The target is a bacterial response regulator, or possibly one domain of it. The site combines a helical face bearing both hydrophobic and acidic side chains with a nearby loop and the start of another helix. The binder is a nanobody, numbered sequentially along its chain.

Target: MEKTRIMIVEDESKLIMLMEEVLSDVGYYICKSVTSGEEAIKSVEQEKPDIILMDIDLNGKMDGIEAAREIRSRFSIPIIFLTGHKDKETKERAKFVEPSGYFIKPVEFEDLKLKIDNILLSIKKR

Starting nanobody: QVQLQESGGGLVQPGGSLRLSCAASGTFTLSYYVGWYRQAPGKERELVASISRSGLAQYAESVEGRFTISRDNVKNTLYLQMNSLKPEDTAMYYCRDSSTKSWGQGTQVTVSS

Co-folded model of the target and the binder:
């Protein structure tokens, strides 16, 4: 059986562990978890995720929006943003990447699951 | 159908503590993801804290450091320990299992000076 392959991009280790457990329990496969935008860009081609969960607030030289823009320039993989901030400037920056979803932390996992399932259904119906 | 029963609310002074309980009825086993929510008058219901099957938790910023969520998978019960309570914590508190589609009656928490 092929499970939905999810890549997680998040720098907080406790949140990575929580997401890995909860998403695996509902039947997804976490193919890779990385802690930086640079690692995410390097990993996408090899890991071939069906969906990327991208934290906007990443440590290092690039944030999650910048990483998503680079990934989008080379791949058509759906990206869902996660963020702890509600500010309008960040949300407007995120819109230019055309993300498939945008969630404010703490994450409502039932809502996230519904979003992921709907994205994948719409792709398959095309 | 799953039924969850909240208890442990009450009237408390600022700085006080309460411990909420949420018991699942019958043979229902709490699922992979359960949480506490609250709704103050005139506001939207919000996620306060949630916890995975193995005990990994997340919290709303407004309660982090003051509230502790826990679950007992043997007793099939969810808890919320609320310390350093503030008037803004006043709300009806609800528990929710990821498999339920309806809300229970909740338990009222009132923090008044």

The first helix presents the target's Leu15, Met17, Leu18, Glu21, Val22, Asp25 and Val26; the loop supplies Pro106, Val107 and Glu108, followed by helical Phe109 and Glu110. All structures and effects on binding here are predictions, not measurements. Each trial alters the parent sequence, the best nanobody so far.

The first trial changes tyrosine 32 to valine and tyrosine 33 to arginine in CDR1, and tyrosine 59 to phenylalanine in CDR2, which is expected to hurt badly. Tyr32 lies against the target's Val22, Asp25 and Val26, while Tyr33 covers Val22 and Phe109 and hydrogen-bonds to the Val107 backbone. The variant has no reliable pose, perhaps because arginine suits that hydrophobic patch poorly.

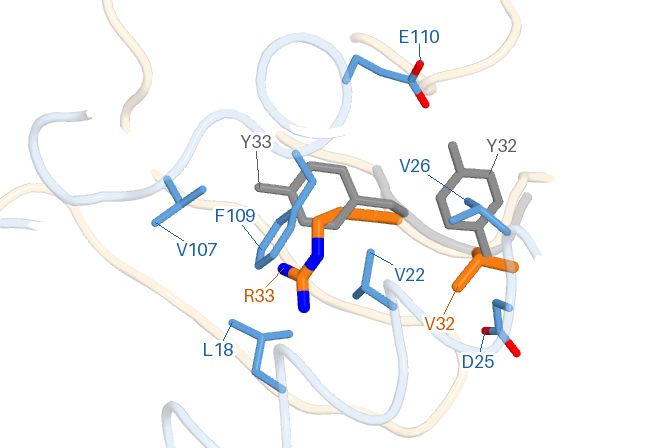
Valine 32 and arginine 33 overlaid on the parent pose near target Val22 and Phe109, with old side chains gray, new ones orange and target residues blue. Here and below, any dashes link polar atoms that lie close in one sampled model; the text goes by what most predictions agree on, which may be fewer bonds.

Changing tyrosine 59 to valine alone makes little predicted difference. Either side chain only grazes the target's Pro106, so the ring seems dispensable.

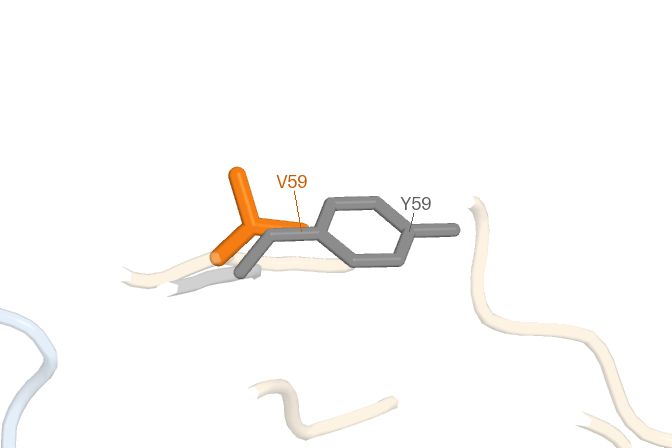
Tyrosine 59 to valine, with no target residue close enough to draw.

Tyrosine 32 to glycine, tyrosine 33 to methionine and, in CDR2, leucine 56 to proline are together strongly disfavored by the calculation. Leu56 normally rests on the target's Met17, Leu18 and Glu21, so all three replacements disturb packing against the helix. No convincing complex emerges, and the blame cannot be divided.

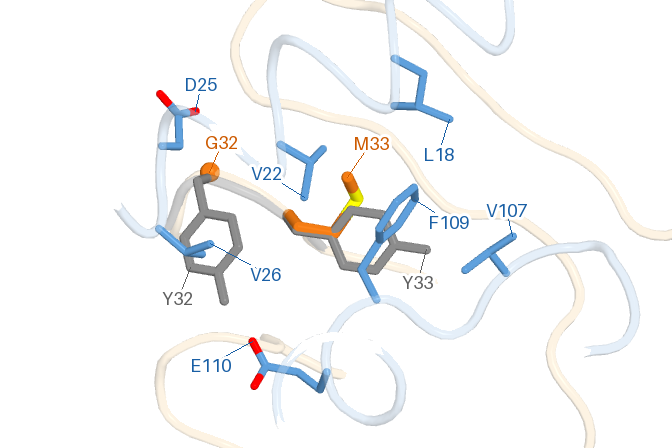
Glycine 32 and methionine 33 overlaid on the parent pose near target Val22, Val26 and Phe109.

With serine 54 to lysine in CDR2, the model finds binding about as likely as before. Lysine keeps the backbone hydrogen bond to the target's Glu21 but trades the side-chain bond for packing, without forming a salt bridge. The binder's Ser52 and Leu56 stop packing on that glutamate.

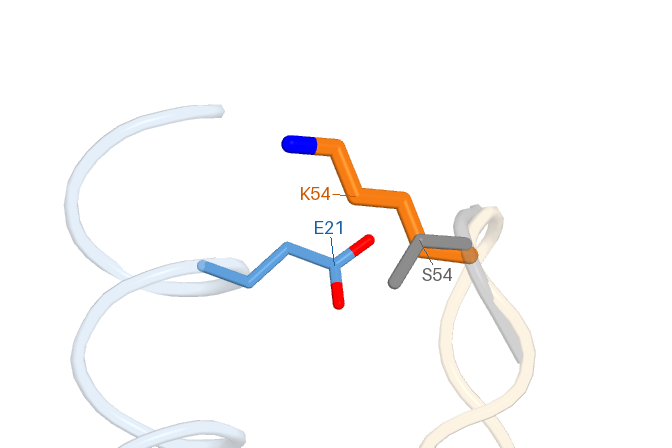
Serine 54 to lysine beside target Glu21.

Serine 98 to aspartate, in CDR3, makes the nanobody much less likely to bind, by the model. Ser98 sits against the target's Glu110, and the variant cannot be placed with confidence. Repulsion between neighboring carboxylates is the natural inference.

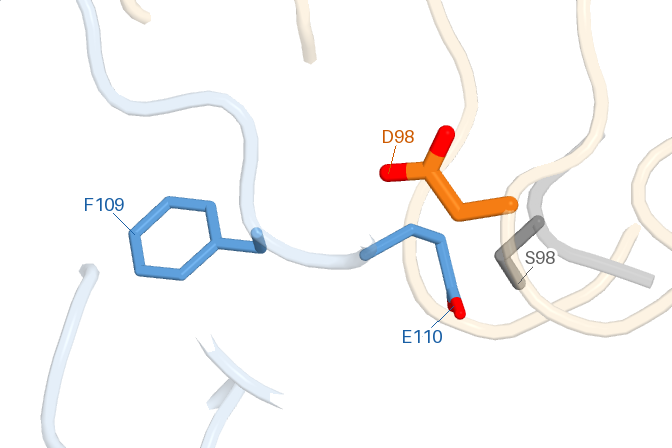
Aspartate 98 overlaid on the parent pose near target Phe109 and Glu110.

Serine 52 to histidine, in CDR2, is expected to help. Serine hydrogen-bonds to the target's Glu21; the imidazole instead packs against Glu21 and Val22 and hydrogen-bonds to Asp25. That reach apparently offsets the loss of Ser54's bonds to Glu21 and of Tyr32's contact with Val22. His52 enters the parent sequence.

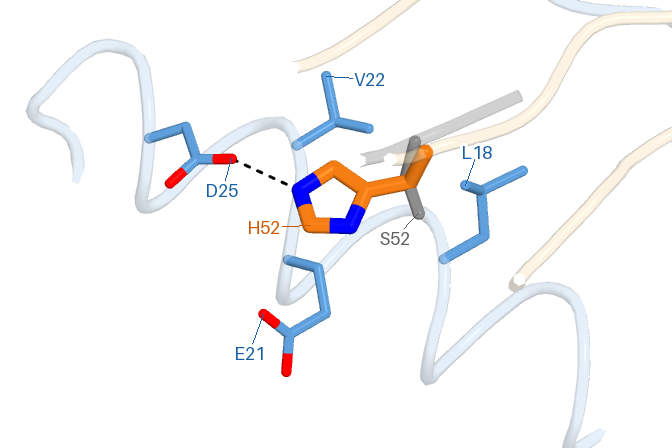
Serine 52 to histidine among target Glu21, Val22 and Asp25.

The calculation favors tyrosine 33 to leucine, which is also carried forward. In this parent, Tyr33 no longer bonds to the target's Val107 and simply covers Val22 and Phe109, as leucine does. A compact aliphatic side chain may fit that patch better, though the contacts themselves do not explain the gain.

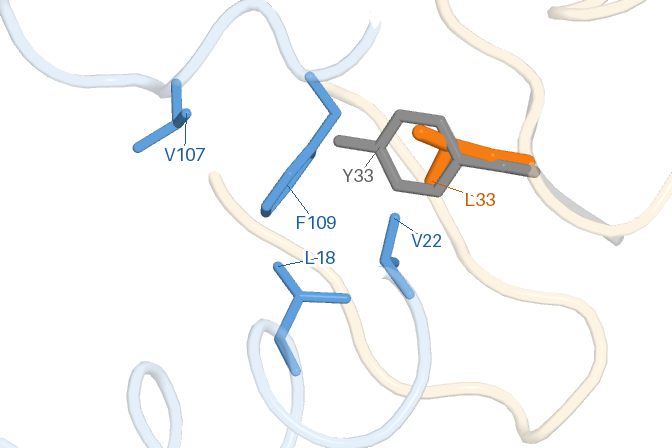
Tyrosine 33 to leucine near target Val22 and Phe109.

Combining arginine 53 to threonine and leucine 56 to phenylalanine in CDR2 with arginine 96 to glycine in CDR3 is expected to hurt severely. The parent's salt bridges from Arg53 to the target's Asp25 and from Arg96 to Glu110 both disappear. The pose shifts: Phe56 lies on target Lys14, Leu15 and Leu18, and the binder's Leu33 leaves Val22. Lost charge pairing is a plausible cause, but the larger ring could contribute.

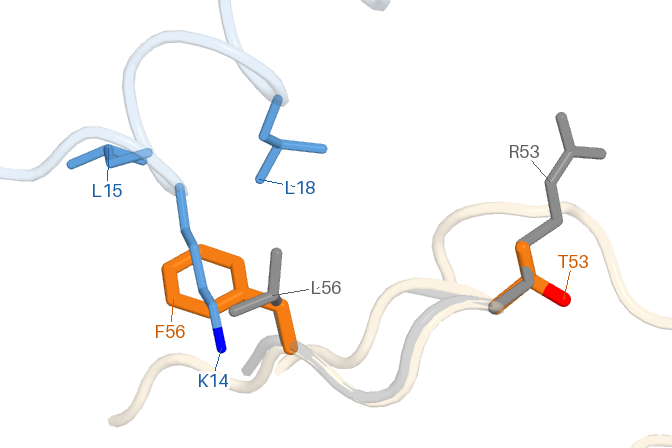
Leucine 56 to phenylalanine and arginine 53 to threonine, with the parent overlaid on the new pose and target Lys14, Leu15 and Leu18 drawn.

Leucine 33 to proline, leucine 56 to glycine and arginine 96 to asparagine leave the nanobody far less likely to bind, by the model. The set removes leucines covering the target's Val22, Phe109, Met17 and Leu18, along with the charge facing Glu110. No dependable pose remains, and any of these losses could be responsible.

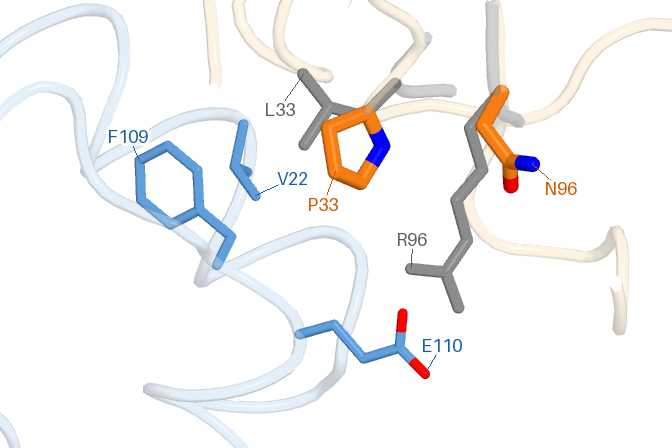
Proline 33 and asparagine 96 overlaid on the parent pose near target Val22, Phe109 and Glu110.

Tyrosine 32 to asparagine is expected neither to help nor to hurt. The amide gives up the ring's contact with the target's Val26 but stays against Asp25 and hydrogen-bonds to it, apparently an even exchange. The parent keeps tyrosine.

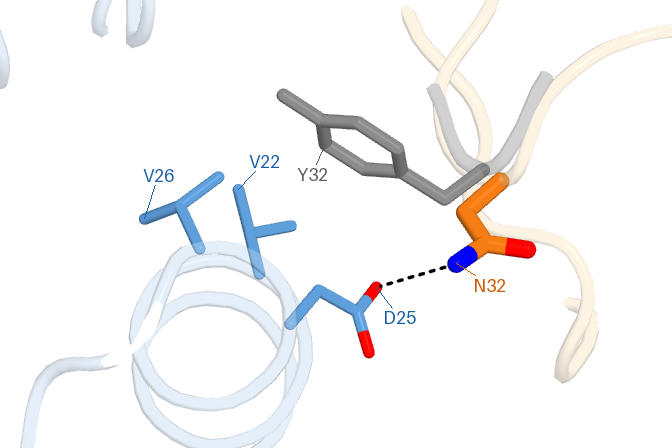
Tyrosine 32 to asparagine near target Asp25 and Val26.

The calculation is similarly indifferent to alanine 57 to serine in CDR2. Both small side chains merely brush the target's Leu18, and the hydroxyl finds no target partner.

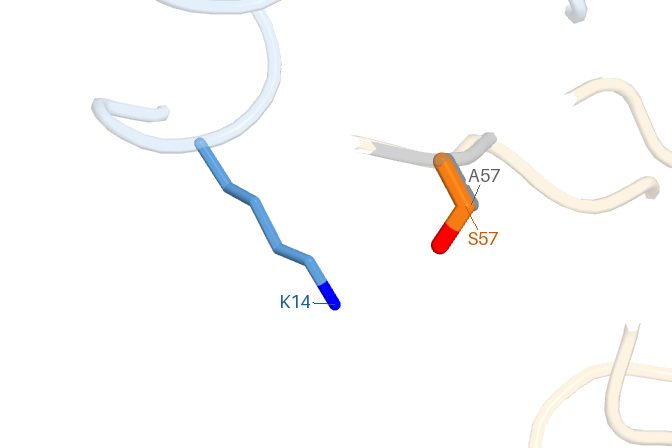
Alanine 57 to serine near target Lys14.

Next come tyrosine 32 to histidine, histidine 52 to lysine and leucine 56 to lysine, a combination heavily disfavored by the calculation. No trustworthy pose is found. Positive charge might seem suited to an acidic helix, but the binder's His52 and Leu56 also cover the target's Val22, Met17 and Leu18, where lysine may be a poor substitute.

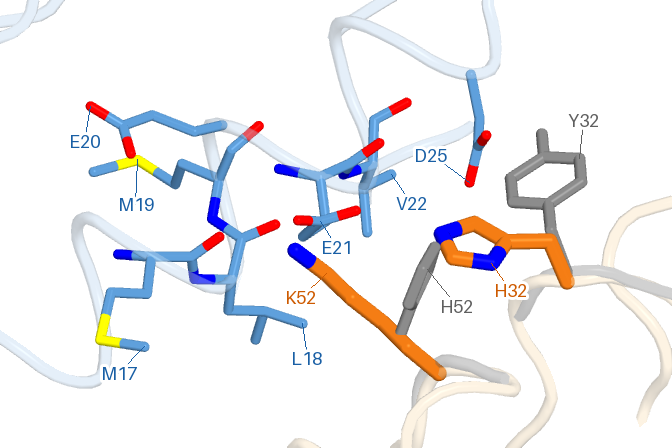
Lysine 52 and histidine 32 overlaid on the parent pose near target Glu21, Val22 and Asp25.

Tyrosine 32 to asparagine, histidine 52 to tyrosine and serine 54 to lysine are jointly expected to hurt a great deal. Asn32 again bonds to the target's Asp25, while Lys54 makes no lasting contact. Tyr52 packs along Glu21, Val22 and Asp25 but lacks histidine's hydrogen bond. Since the other replacements were each neutral alone, suspicion falls on Tyr52, although Lys54 was tested in an earlier parent and the effects may interact.

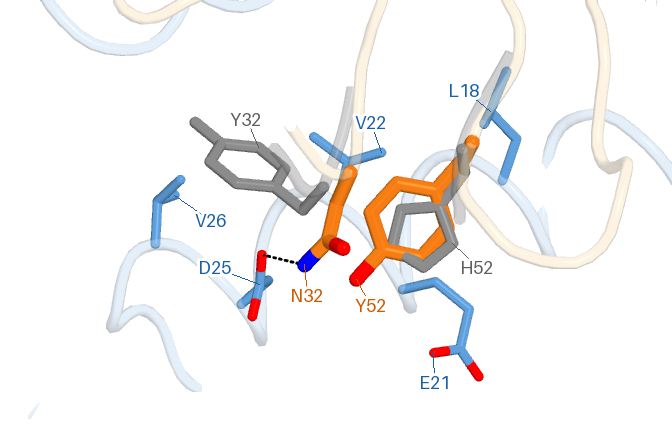
Histidine 52 to tyrosine and tyrosine 32 to asparagine near target Glu21, Val22 and Asp25.

Glutamine 58 to tryptophan, in CDR2, is sharply disfavored by the calculation. Glutamine spans the site, touching the target's Leu18 and Pro106 and hydrogen-bonding to the Val107 backbone. The indole lies on Leu15 and Leu18 instead, abandoning the loop. The binder's Ala60 also leaves Pro106, and Arg96 loses its salt bridge, although Tyr32 gains a bond to Glu110. Extra hydrophobic bulk seems unable to replace the link to the loop.

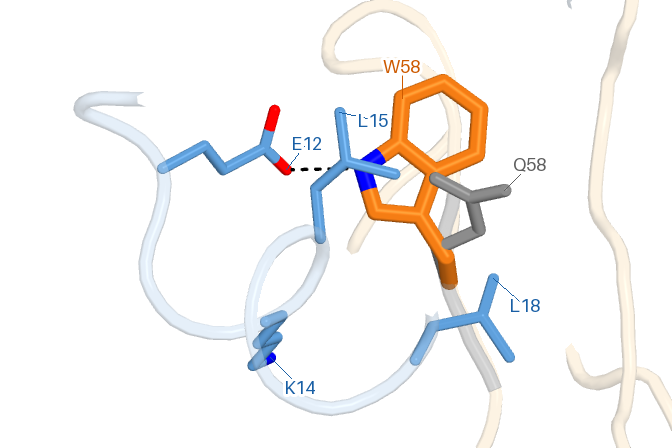
Glutamine 58 to tryptophan near target Leu15 and Leu18, with the parent overlaid on the new pose.

Phenylalanine 28 to serine and leucine 30 to proline in CDR1, with alanine 57 to serine, make binding more likely, by the model, and all join the parent sequence. Positions 28 and 30 have no stable target contact before or after, and 57 still only brushes Leu18. Yet the binder's Tyr32 regains the target's Val22, and Ser98 packs against and hydrogen-bonds to Glu110. With Ser57 neutral alone, an indirect effect on CDR1's shape is plausible but unproven.

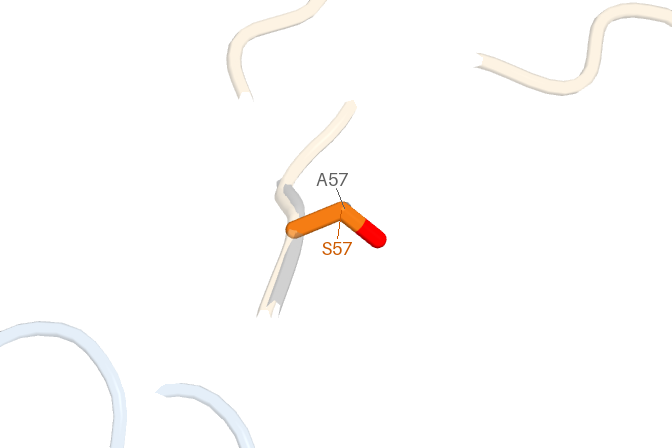
Alanine 57 to serine, with no target residue near enough to show.

Histidine 52 to leucine is expected to hurt considerably. Leucine packs on the target's Leu18, Glu21 and Val22 but cannot hydrogen-bond to Asp25. The binder's Leu33 loses both Val22 and Phe109, and Tyr32 loses Val26. New hydrogen bonds from Tyr32 and Ser54 to Glu21 apparently do not compensate.

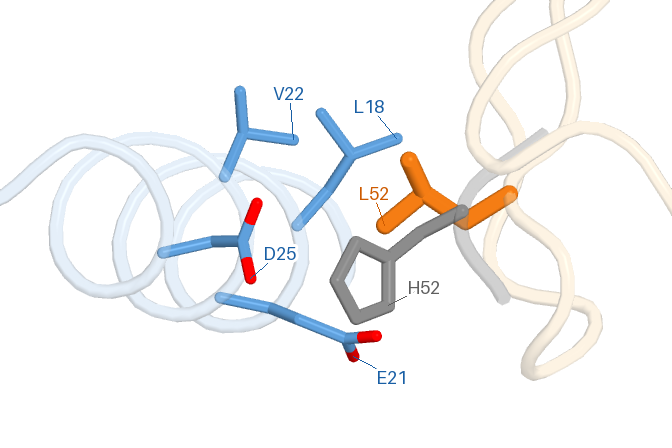
Histidine 52 to leucine among target Leu18, Glu21, Val22 and Asp25.

Returning histidine 52 to serine leaves predicted binding about level, so histidine stays. Ser52, Arg53 and Ser54 recover their hydrogen bonds to the target's Glu21, while Leu33 slips off Val22. Histidine's earlier advantage thus seems to depend on context; what both residues share is a hydrogen bond to an acidic side chain.

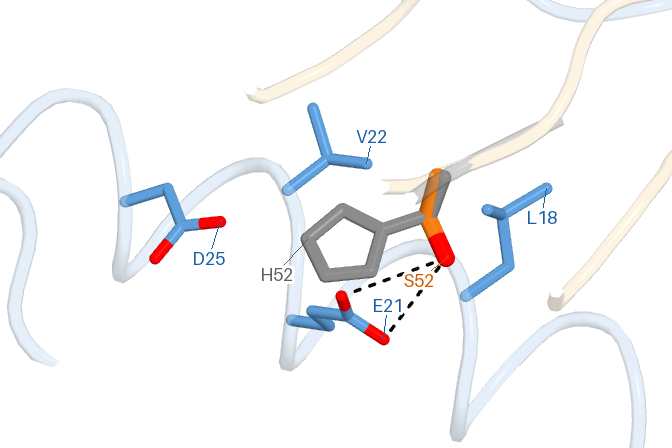
Histidine 52 to serine near target Glu21 and Asp25.

The best design carries Ser28, Pro30, Leu33, His52 and Ser57. It has a confidently predicted interface and is far more likely to bind than the starting nanobody, by the model.

Final nanobody: QVQLQESGGGLVQPGGSLRLSCAASGTSTPSYLVGWYRQAPGKERELVASIHRSGLSQYAESVEGRFTISRDNVKNTLYLQMNSLKPEDTAMYYCRDSSTKSWGQGTQVTVSS

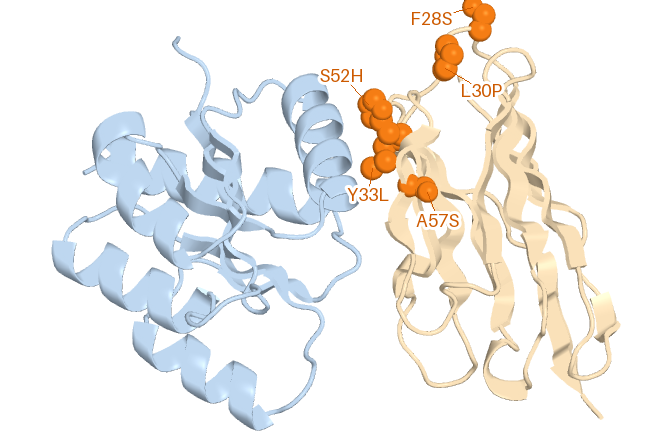
The final complex, with the target pale blue, the binder pale orange and the changed side chains as orange spheres.

Against this target, the predictions favor moderate hydrophobic side chains bordered by polar partners for its acids. Binder position 33 suits leucine over the target's Val22 and Phe109, and Leu56 covers Met17 and Leu18, though it was never replaced alone. Position 52 prefers histidine or serine, bonding to Asp25 or Glu21, while 32 accepts tyrosine or asparagine. Gln58 holds the target loop, accompanied by the untested framework residues Tyr37, Leu47 and Ala60. Arg53 and Arg96 pair with Asp25 and Glu110, although their individual worth is unresolved, and Ser98 offers Glu110 a neutral hydroxyl. Positions 54, 57 and 59 tolerate the single replacements tried. The calculations argue against an acid at 98, tryptophan at 58, leucine and probably tyrosine at 52, and replacing several packing or salt-bridging residues at once.